# Tuning a nanobody against a cyanobacterial DUF1822 protein

The target is a DUF1822 domain-containing protein from Cyanobacteriota.

Target sequence: MNNEIDKNQQQEEMSSSTLFVFKGSQKDFYRMMSLFEAGELSDLLGIEVLDVGAIVESQLVAQPKVINLSQWFQNNFVEAIQEAWLTLEEVFGKSIRNPAFRSQAVKRAKSIQLGDRTVALILDIAPAENPEISTILGVYPIGSQTYLPENLKLNVYESEETLVELQAPLQSEGMIQELFFLPGEAFRIEVSLGDFKQIENFLLFPTR

Starting nanobody, numbered sequentially rather than by an antibody scheme: EVQLVESGGGLVQAGGSLRLSCVASGIKIRVSTLAWYRQPPGNERDWVATIGVLRSAYADSVKGRFTVSRDNAKNTLYLQMNSLEPEDTATYYCWDRQNKIWGQGTLVTVSS

The predicted pose of the binder on its target:
Amino acid sequence: MNNEIDKNQQQEEMSSSTLFVFKGSQKDFYRMMSLFEAGELSDLLGIEVLDVGAIVESQLVAQPKVINLSQWFQNNFVEAIQEAWLTLEEVFGKSIRNPAFRSQAVKRAKSIQLGDRTVALILDIAPAENPEISTILGVYPIGSQTYLPENLKLNVYESEETLVELQAPLQSEGMIQELFFLPGEAFRIEVSLGDFKQIENFLLFPTR
Amino acid sequence: EVQLVESGGGLVQAGGSLRLSCVASGIKIRVSTLAWYRQPPGNERDWVATIGVLRSAYADSVKGRFTVSRDNAKNTLYLQMNSLEPEDTATYYCWDRQNKIWGQGTLVTVSS
């Protein structure tokens, strides 16, 4: 959805103006603002620009909510449930096919709708050798589907760095990846199929 | 194939400083979580420090004295050790848990 700064700051929705969102630095914003204030931005872009504004990079459309995984270790799932991270039984029913299960892990799942397809994202976290946290990410079909959609992508980022890029081949029954993080690190998961994507943001804090 | 090669060990007086290097190949240090461990003579390997993409963490016994860092252009992990104590005497190793690769180790001896 909304994903964008309203270039037309008249607070009117869809029918009267178009919003474009650009990712850039603070310097890029000042450059665009300077062009706008000089009346040059409309000519440069070939459209009438009515207003220019900024979104803090952490507030771009890809960052709706950050889930605190330290709460999961304390058996506090209030925030997780509000963001539809449920038990594996709640997402898969009683017959769960998940090769990544570990008996001492805290794990939850979320149904992800990508167009007309739905898949399950599983996050399985456990202490590794101190101070590292083992994180297993899995994507699996749900319901009556045996296979993931072909070309479904699972990407994991930390800041602007790409840690993982997986893509489902034909007849894939799931995708799985283990990563290791430090307390206080944050990561972003992106599950996508064609033009559809879902972004999930996580943070670990030291427990106090 | 992932390989980790440590260097920079040697003999140093108590209170002195030393910098260890770990040159990596087959992985990009920029996006890796790597650790330093040490094995004192006759003892098991102990965790020293870990560097993630955005964070570093240290064992209580080395906090404030040791600093882990990296040089992405040289694909090299560093351990800066200051205010060394005889108890810091050990063979120091790089560790990549994801690929389960240890380096060969570099010996540090701290004399009183």

None of these binders has been made or assayed, so every structure and binding effect is a computed prediction.

## Round 1: R97->M

The first substitution is R97->M in the binder's CDR3. The arginine lies against target E129, E132 and F180 and forms salt bridges with both glutamates.

In this binder, R97->M is predicted to reduce binding sharply, so the starting design remains the baseline. The variant has no reliable docked position from which to read contacts. Methionine is long and flexible but uncharged, which suggests that pairing with this acidic patch matters.

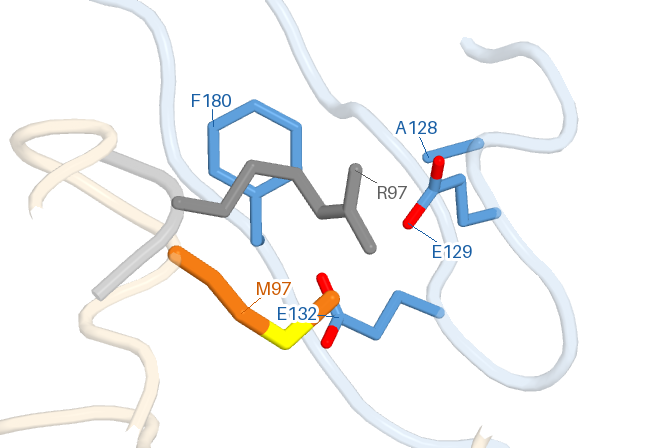
R97->M overlaid on the earlier pose near target E129, E132 and F180, with the old side chain gray, the new one orange and target residues blue. The close-ups each come from a single predicted structure, whose polar contacts are dashed; only those that persist from model to model count as bonds in the text.

## Round 2: A57->G

Binder A57, in CDR2, rests its methyl group on target L182, and A57->G removes that group.

Owing to this substitution, the complex is expected to weaken greatly, and the baseline keeps alanine. No convincing binding mode emerges. Glycine may cost both a small hydrophobic contact and some backbone rigidity, though this round cannot separate the two.

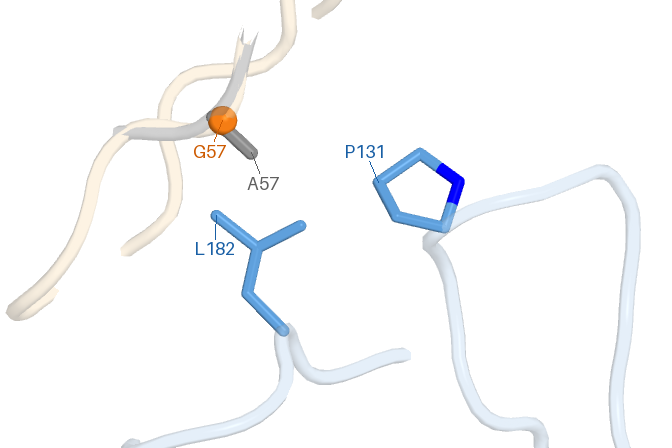
A57->G superimposed on the earlier pose, beside target P131 and L182.

## Round 3: R55->A

R55->A shortens a CDR2 arginine that touches target L182, G184 and E185 and hydrogen bonds to the G184 backbone.

For the modelled complex, this is an affinity-enhancing change, and it becomes the baseline. Binder A55 still meets target L182 and E185, while the G184 interactions disappear. Lost contacts do not explain a gain, but holding a long, flexible arginine in place may cost more than its hydrogen bond returns.

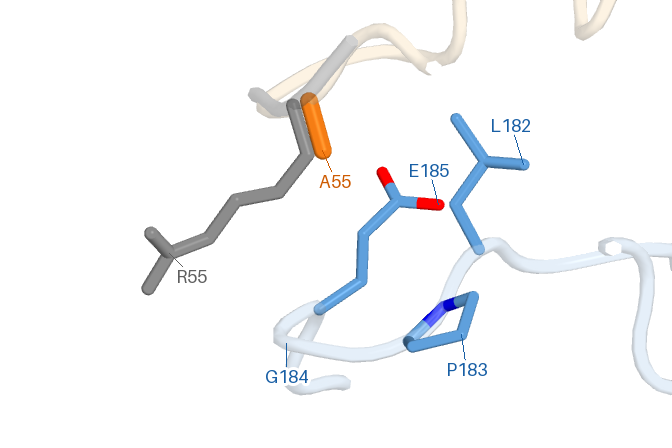
R55->A alongside target L182, P183, G184 and E185.

## Round 4: S56->T

S56->T adds a methyl group to a CDR2 serine that only grazes target L182.

The predicted outcome is essentially no change in affinity, so serine stays. Threonine makes the same glancing contact, probably because this position is too peripheral for the extra methyl to find a partner.

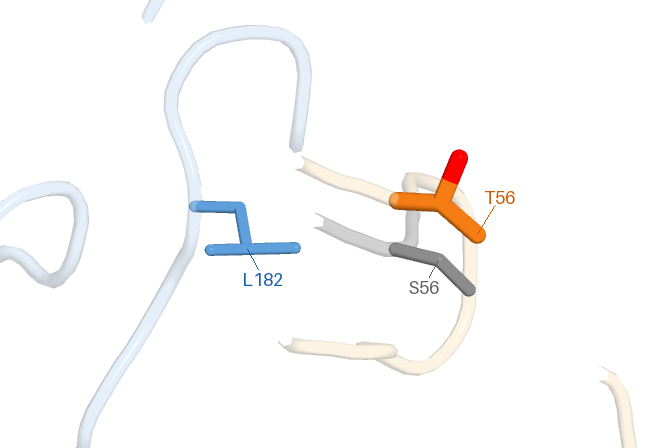
S56->T next to target L182.

## Round 5: L54->V

L54->V trims a CDR2 leucine that sits against target E158 and S159 and makes a backbone hydrogen bond to target E185.

The substitution leaves the computed stability of the complex about where it was and is not carried forward. Valine contacts target E158 and E185 and keeps the backbone bond, while binder A55 gains its own backbone bond to E185. These small shifts seem to balance, implying that leucine's exact shape is dispensable.

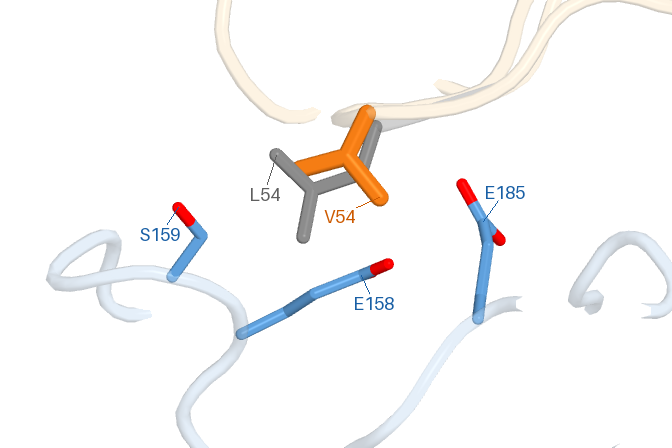
L54->V with target E158, S159 and E185.

## Round 6: L54->Y

L54->Y puts an aromatic ring in place of the same leucine, which touches target E158 and S159 and bonds to E185 through its backbone.

In this binder, tyrosine cuts predicted binding severely, and the baseline retains L54. The variant cannot be placed on the target with any certainty. Since the smaller valine is tolerated, a plausible reading is that the ring is too bulky here.

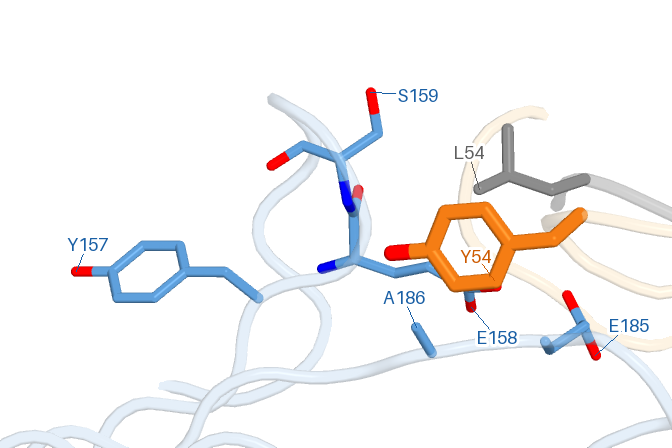
L54->Y overlaid on the earlier pose among target Y157, E158, S159, E185 and A186.

## Round 7: R30->Y

In CDR1, R30->Y replaces an arginine that leans on target E161 and forms a salt bridge with it.

With this substitution, the complex is expected to hold about as well as before, and R30 stays in the baseline. Tyrosine still lies against E161 but cannot pair charges with it. Either the salt bridge contributes little, as is common for exposed ones, or the ring's contact compensates.

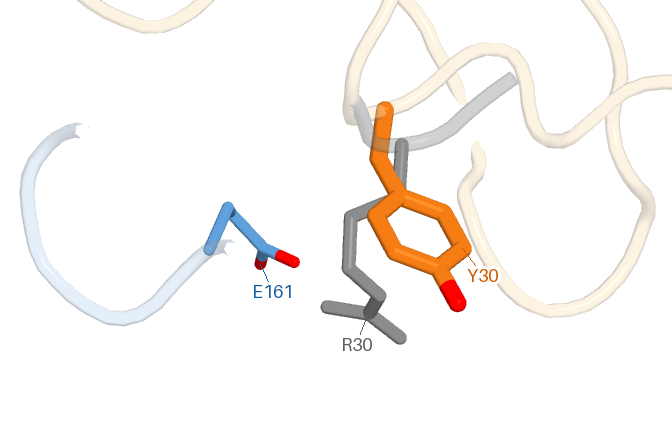
R30->Y beside target E161.

## Round 8: Q98->Y

Q98->Y changes a CDR3 glutamine that, in the current baseline, hydrogen bonds to the backbone of target E178.

For the modelled complex, this is an affinity-reducing change, and it is dropped. Tyrosine bonds to target Q177 instead. The larger, stiffer side chain probably cannot reproduce glutamine's fit, and its new bond appears to be a poor exchange.

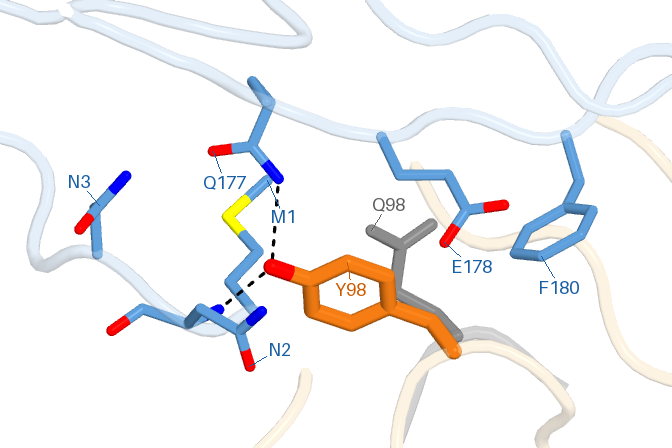
Q98->Y near target Q177, E178, F180 and M1 to N3, with the old binder overlaid on the new pose.

## Round 9: Q98->L

Q98->L swaps that glutamine, with its bond to the target E178 backbone, for a nonpolar residue of similar size.

Here the prediction is no appreciable change in affinity, so the baseline keeps Q98. Leucine gives up the hydrogen bond but settles against target E178 and F180. Taken with the tyrosine result, this suggests that size and fit matter more here than one particular bond.

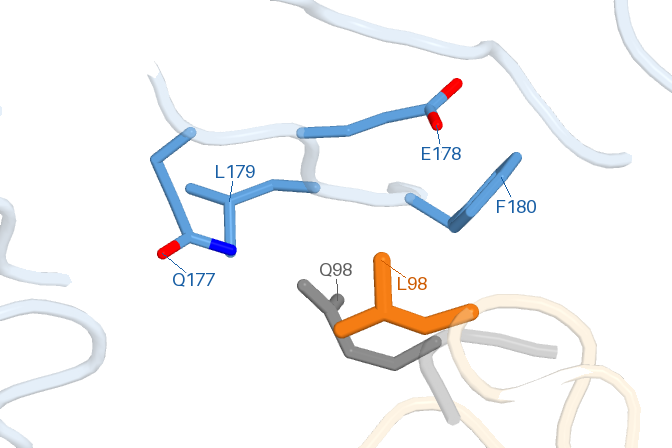
Q98->L along target Q177, E178, L179 and F180.

## Round 10: V53->Y

V53->Y enlarges a CDR2 valine that contacts target E158 and E161 and forms a backbone hydrogen bond to target E185.

The substitution is predicted to stabilize the complex and joins A55 in the baseline. Tyrosine keeps the E158 contact and the backbone bond, leaves E161, and fits against target L163, F181 and E185. Nearby, binder A55 gains a backbone bond to E185, and binder L54 loses touch with target S159. The ring likely helps by reaching hydrophobic surface that valine is too short to cover.

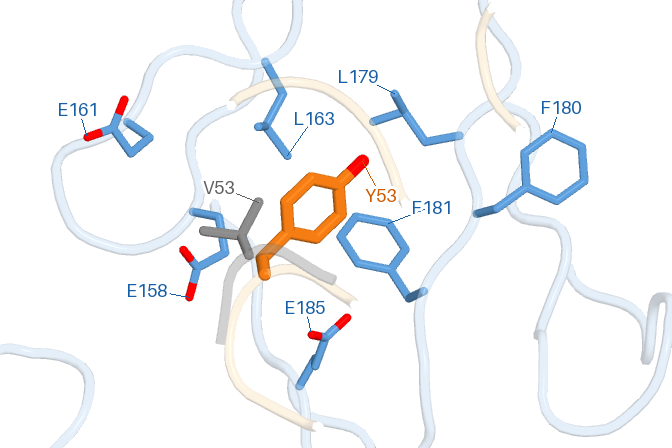
V53->Y among target E158, E161, L163, F181 and E185.

## Round 11: Y53->K

Y53->K puts a flexible, positive side chain in place of the ring that lies against target E158, L163, F181 and E185.

In this binder, lysine is computed to reduce binding greatly, so Y53 stays. Lysine still reaches target E158, L163 and F181, keeps the backbone bond to E185 and even adds a bond to the F180 backbone, although its packing against E185 is gone. These contacts hardly explain so large a drop. One possibility is the cost of stripping water from a charge placed beside hydrophobic residues.

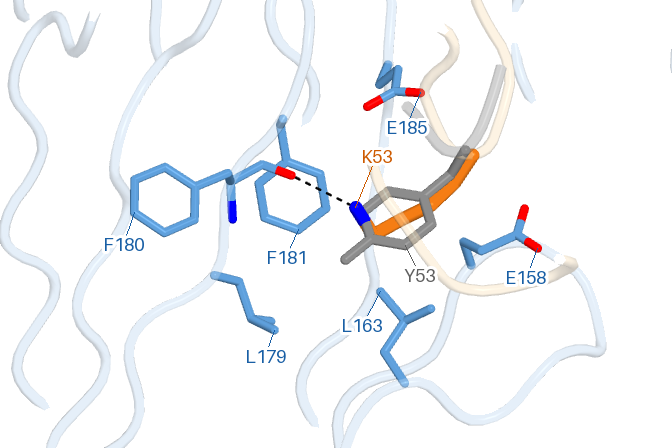
Y53->K with target E158, L163, F180, F181 and E185.

## Round 12: L54->P

L54->P introduces proline where the binder's leucine now touches target E158 and makes a backbone hydrogen bond to E185.

Owing to L54->P, the modelled complex weakens drastically, and the baseline is unchanged. No dependable bound arrangement is found. Proline lacks an amide hydrogen and restricts backbone angles, so it may disrupt the way this stretch of CDR2 bonds to target E185.

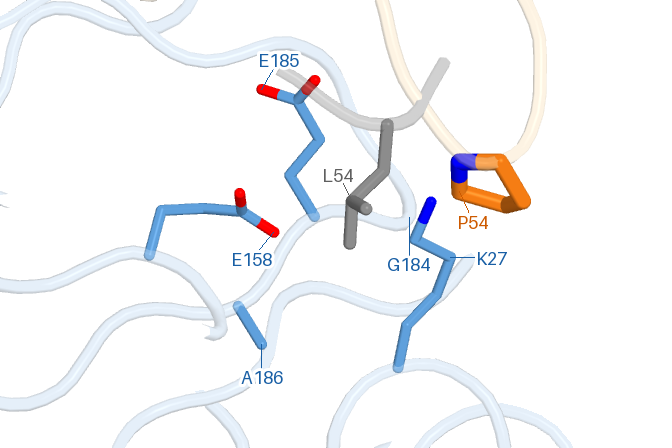
L54->P superimposed on the earlier pose near target E158, G184, E185 and A186.

## Round 13: Y53->L

Y53->L offers a branched aliphatic side chain to the surface that tyrosine covers, formed by target E158, L163, F181 and E185.

For the binder in complex with the target, this is predicted to be a strongly affinity-reducing change, and tyrosine is retained. The variant's placement is too uncertain to assign contacts. Hydrophobicity alone seems insufficient, and because the earlier valine does support a bound pose, leucine's shape may be more at fault than its being smaller than tyrosine.

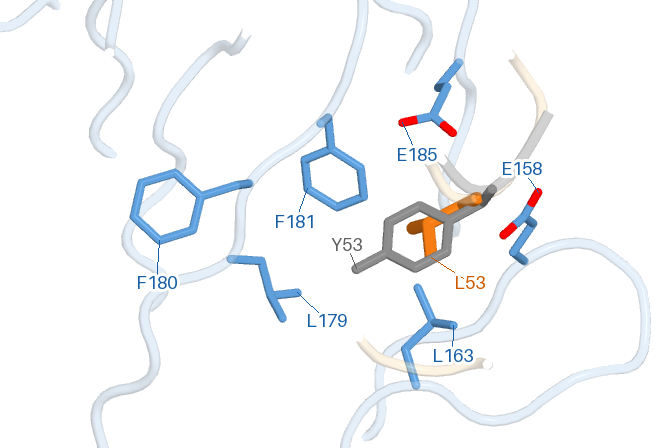
Y53->L near target E158, L163, F181 and E185.

## Round 14: T50->Y

T50->Y places a large ring at the start of CDR2, where threonine sits against target L182.

The predicted outcome is a large loss of affinity, so T50 remains. There is no trustworthy model of this variant bound. Threonine already reaches the target, so tyrosine may simply crowd the two surfaces apart.

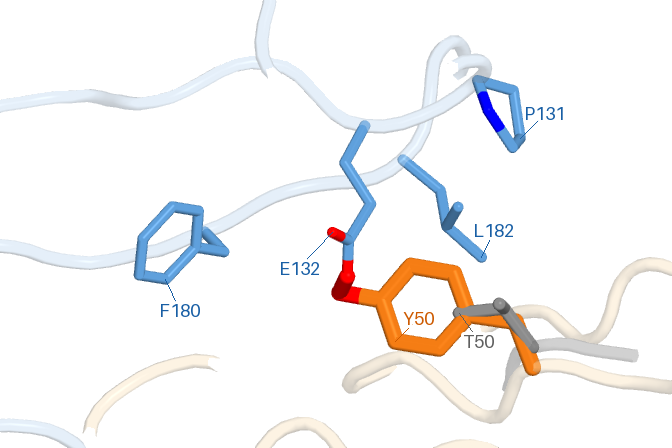
T50->Y with target P131, E132, F180 and L182.

## Round 15: T33->Y

T33->Y makes the same chemical swap in CDR1, where threonine touches target E132 and F180 and hydrogen bonds to the F180 backbone.

This substitution stabilizes the computed complex and enters the baseline. Tyrosine trades the F180 bond for one to target E132 and spreads across E132, F180, F181 and L182. Binder V31 picks up a contact with target E161, as does binder A57 with target L182, while binder R97 stops packing against target E129. Tyrosine probably suits this mixed surface by giving its ring to the hydrophobic residues and its hydroxyl to the glutamate.

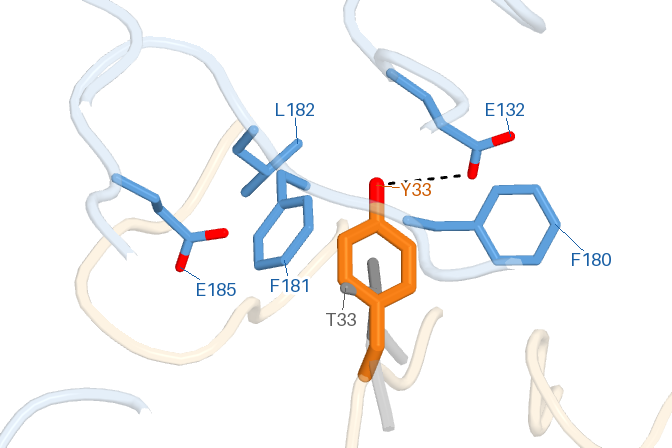
T33->Y among target E132, F180, F181 and L182.

## Round 16: L54->S

L54->S puts a small polar residue in place of the leucine, which in this baseline rests on target E158 and E185 and bonds to E185 through its backbone.

In this binder, L54->S is predicted to boost binding, and it is carried forward. Serine preserves the backbone bond and replaces the packing with a hydrogen bond to target E158. A compact hydroxyl likely suits two acidic neighbours better than leucine or valine does, without tyrosine's bulk or proline's backbone restriction.

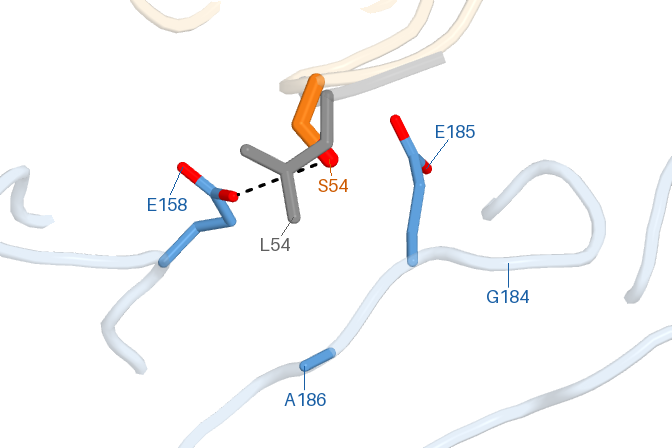
L54->S beside target E158, G184, E185 and A186.

## The resulting design and what the target favors

The best design combines T33->Y, V53->Y, L54->S and R55->A. It is predicted to bind far better than the starting nanobody, and its interface is modelled with confidence.

Final sequence: EVQLVESGGGLVQAGGSLRLSCVASGIKIRVSYLAWYRQPPGNERDWVATIGYSASAYADSVKGRFTVSRDNAKNTLYLQMNSLEPEDTATYYCWDRQNKIWGQGTLVTVSS

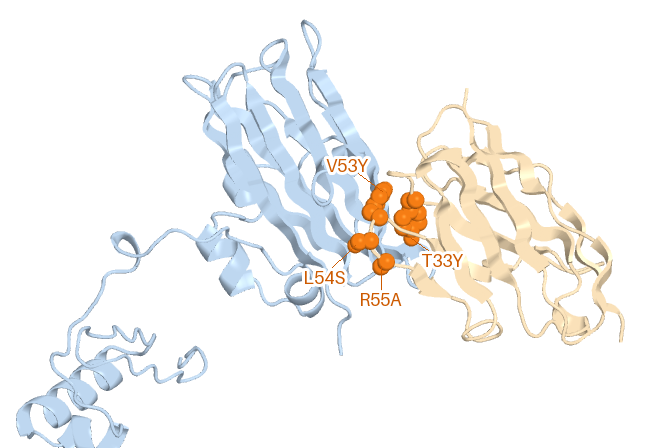
The whole final complex, with the target pale blue, the binder pale orange and the side chains that differ from the start as orange spheres.

The predictions favor a binder that covers the target's hydrophobic L163, F180, F181 and L182 while offering polar partners to the surrounding glutamates. Tyrosines at binder positions 33 and 53 provide much of that cover. Arginine is favored at binder position 97, where it pairs with target E132, whereas the charge at position 30 appears optional. Binder framework residues Y37 and W47 also meet target E129 and P131, respectively, though no substitution tests their importance.

Around binder Y53, the predictions favor small CDR2 side chains: serine at 54 to bond with target E158, and threonine at 50 and alanines at 55 and 57 against target L182. The binder backbone from 53 to 55 should stay able to hydrogen bond with target E185. Binder position 56 accepts serine or threonine, and 98 accepts a medium-sized glutamine or leucine.

In the binder, the predictions argue against tyrosine at 50, 54 or 98, proline at 54, glycine at 57, lysine or leucine at 53, and uncharged methionine at 97. An aromatic ring appears to pay off only where it has both room and hydrophobic target surface within reach.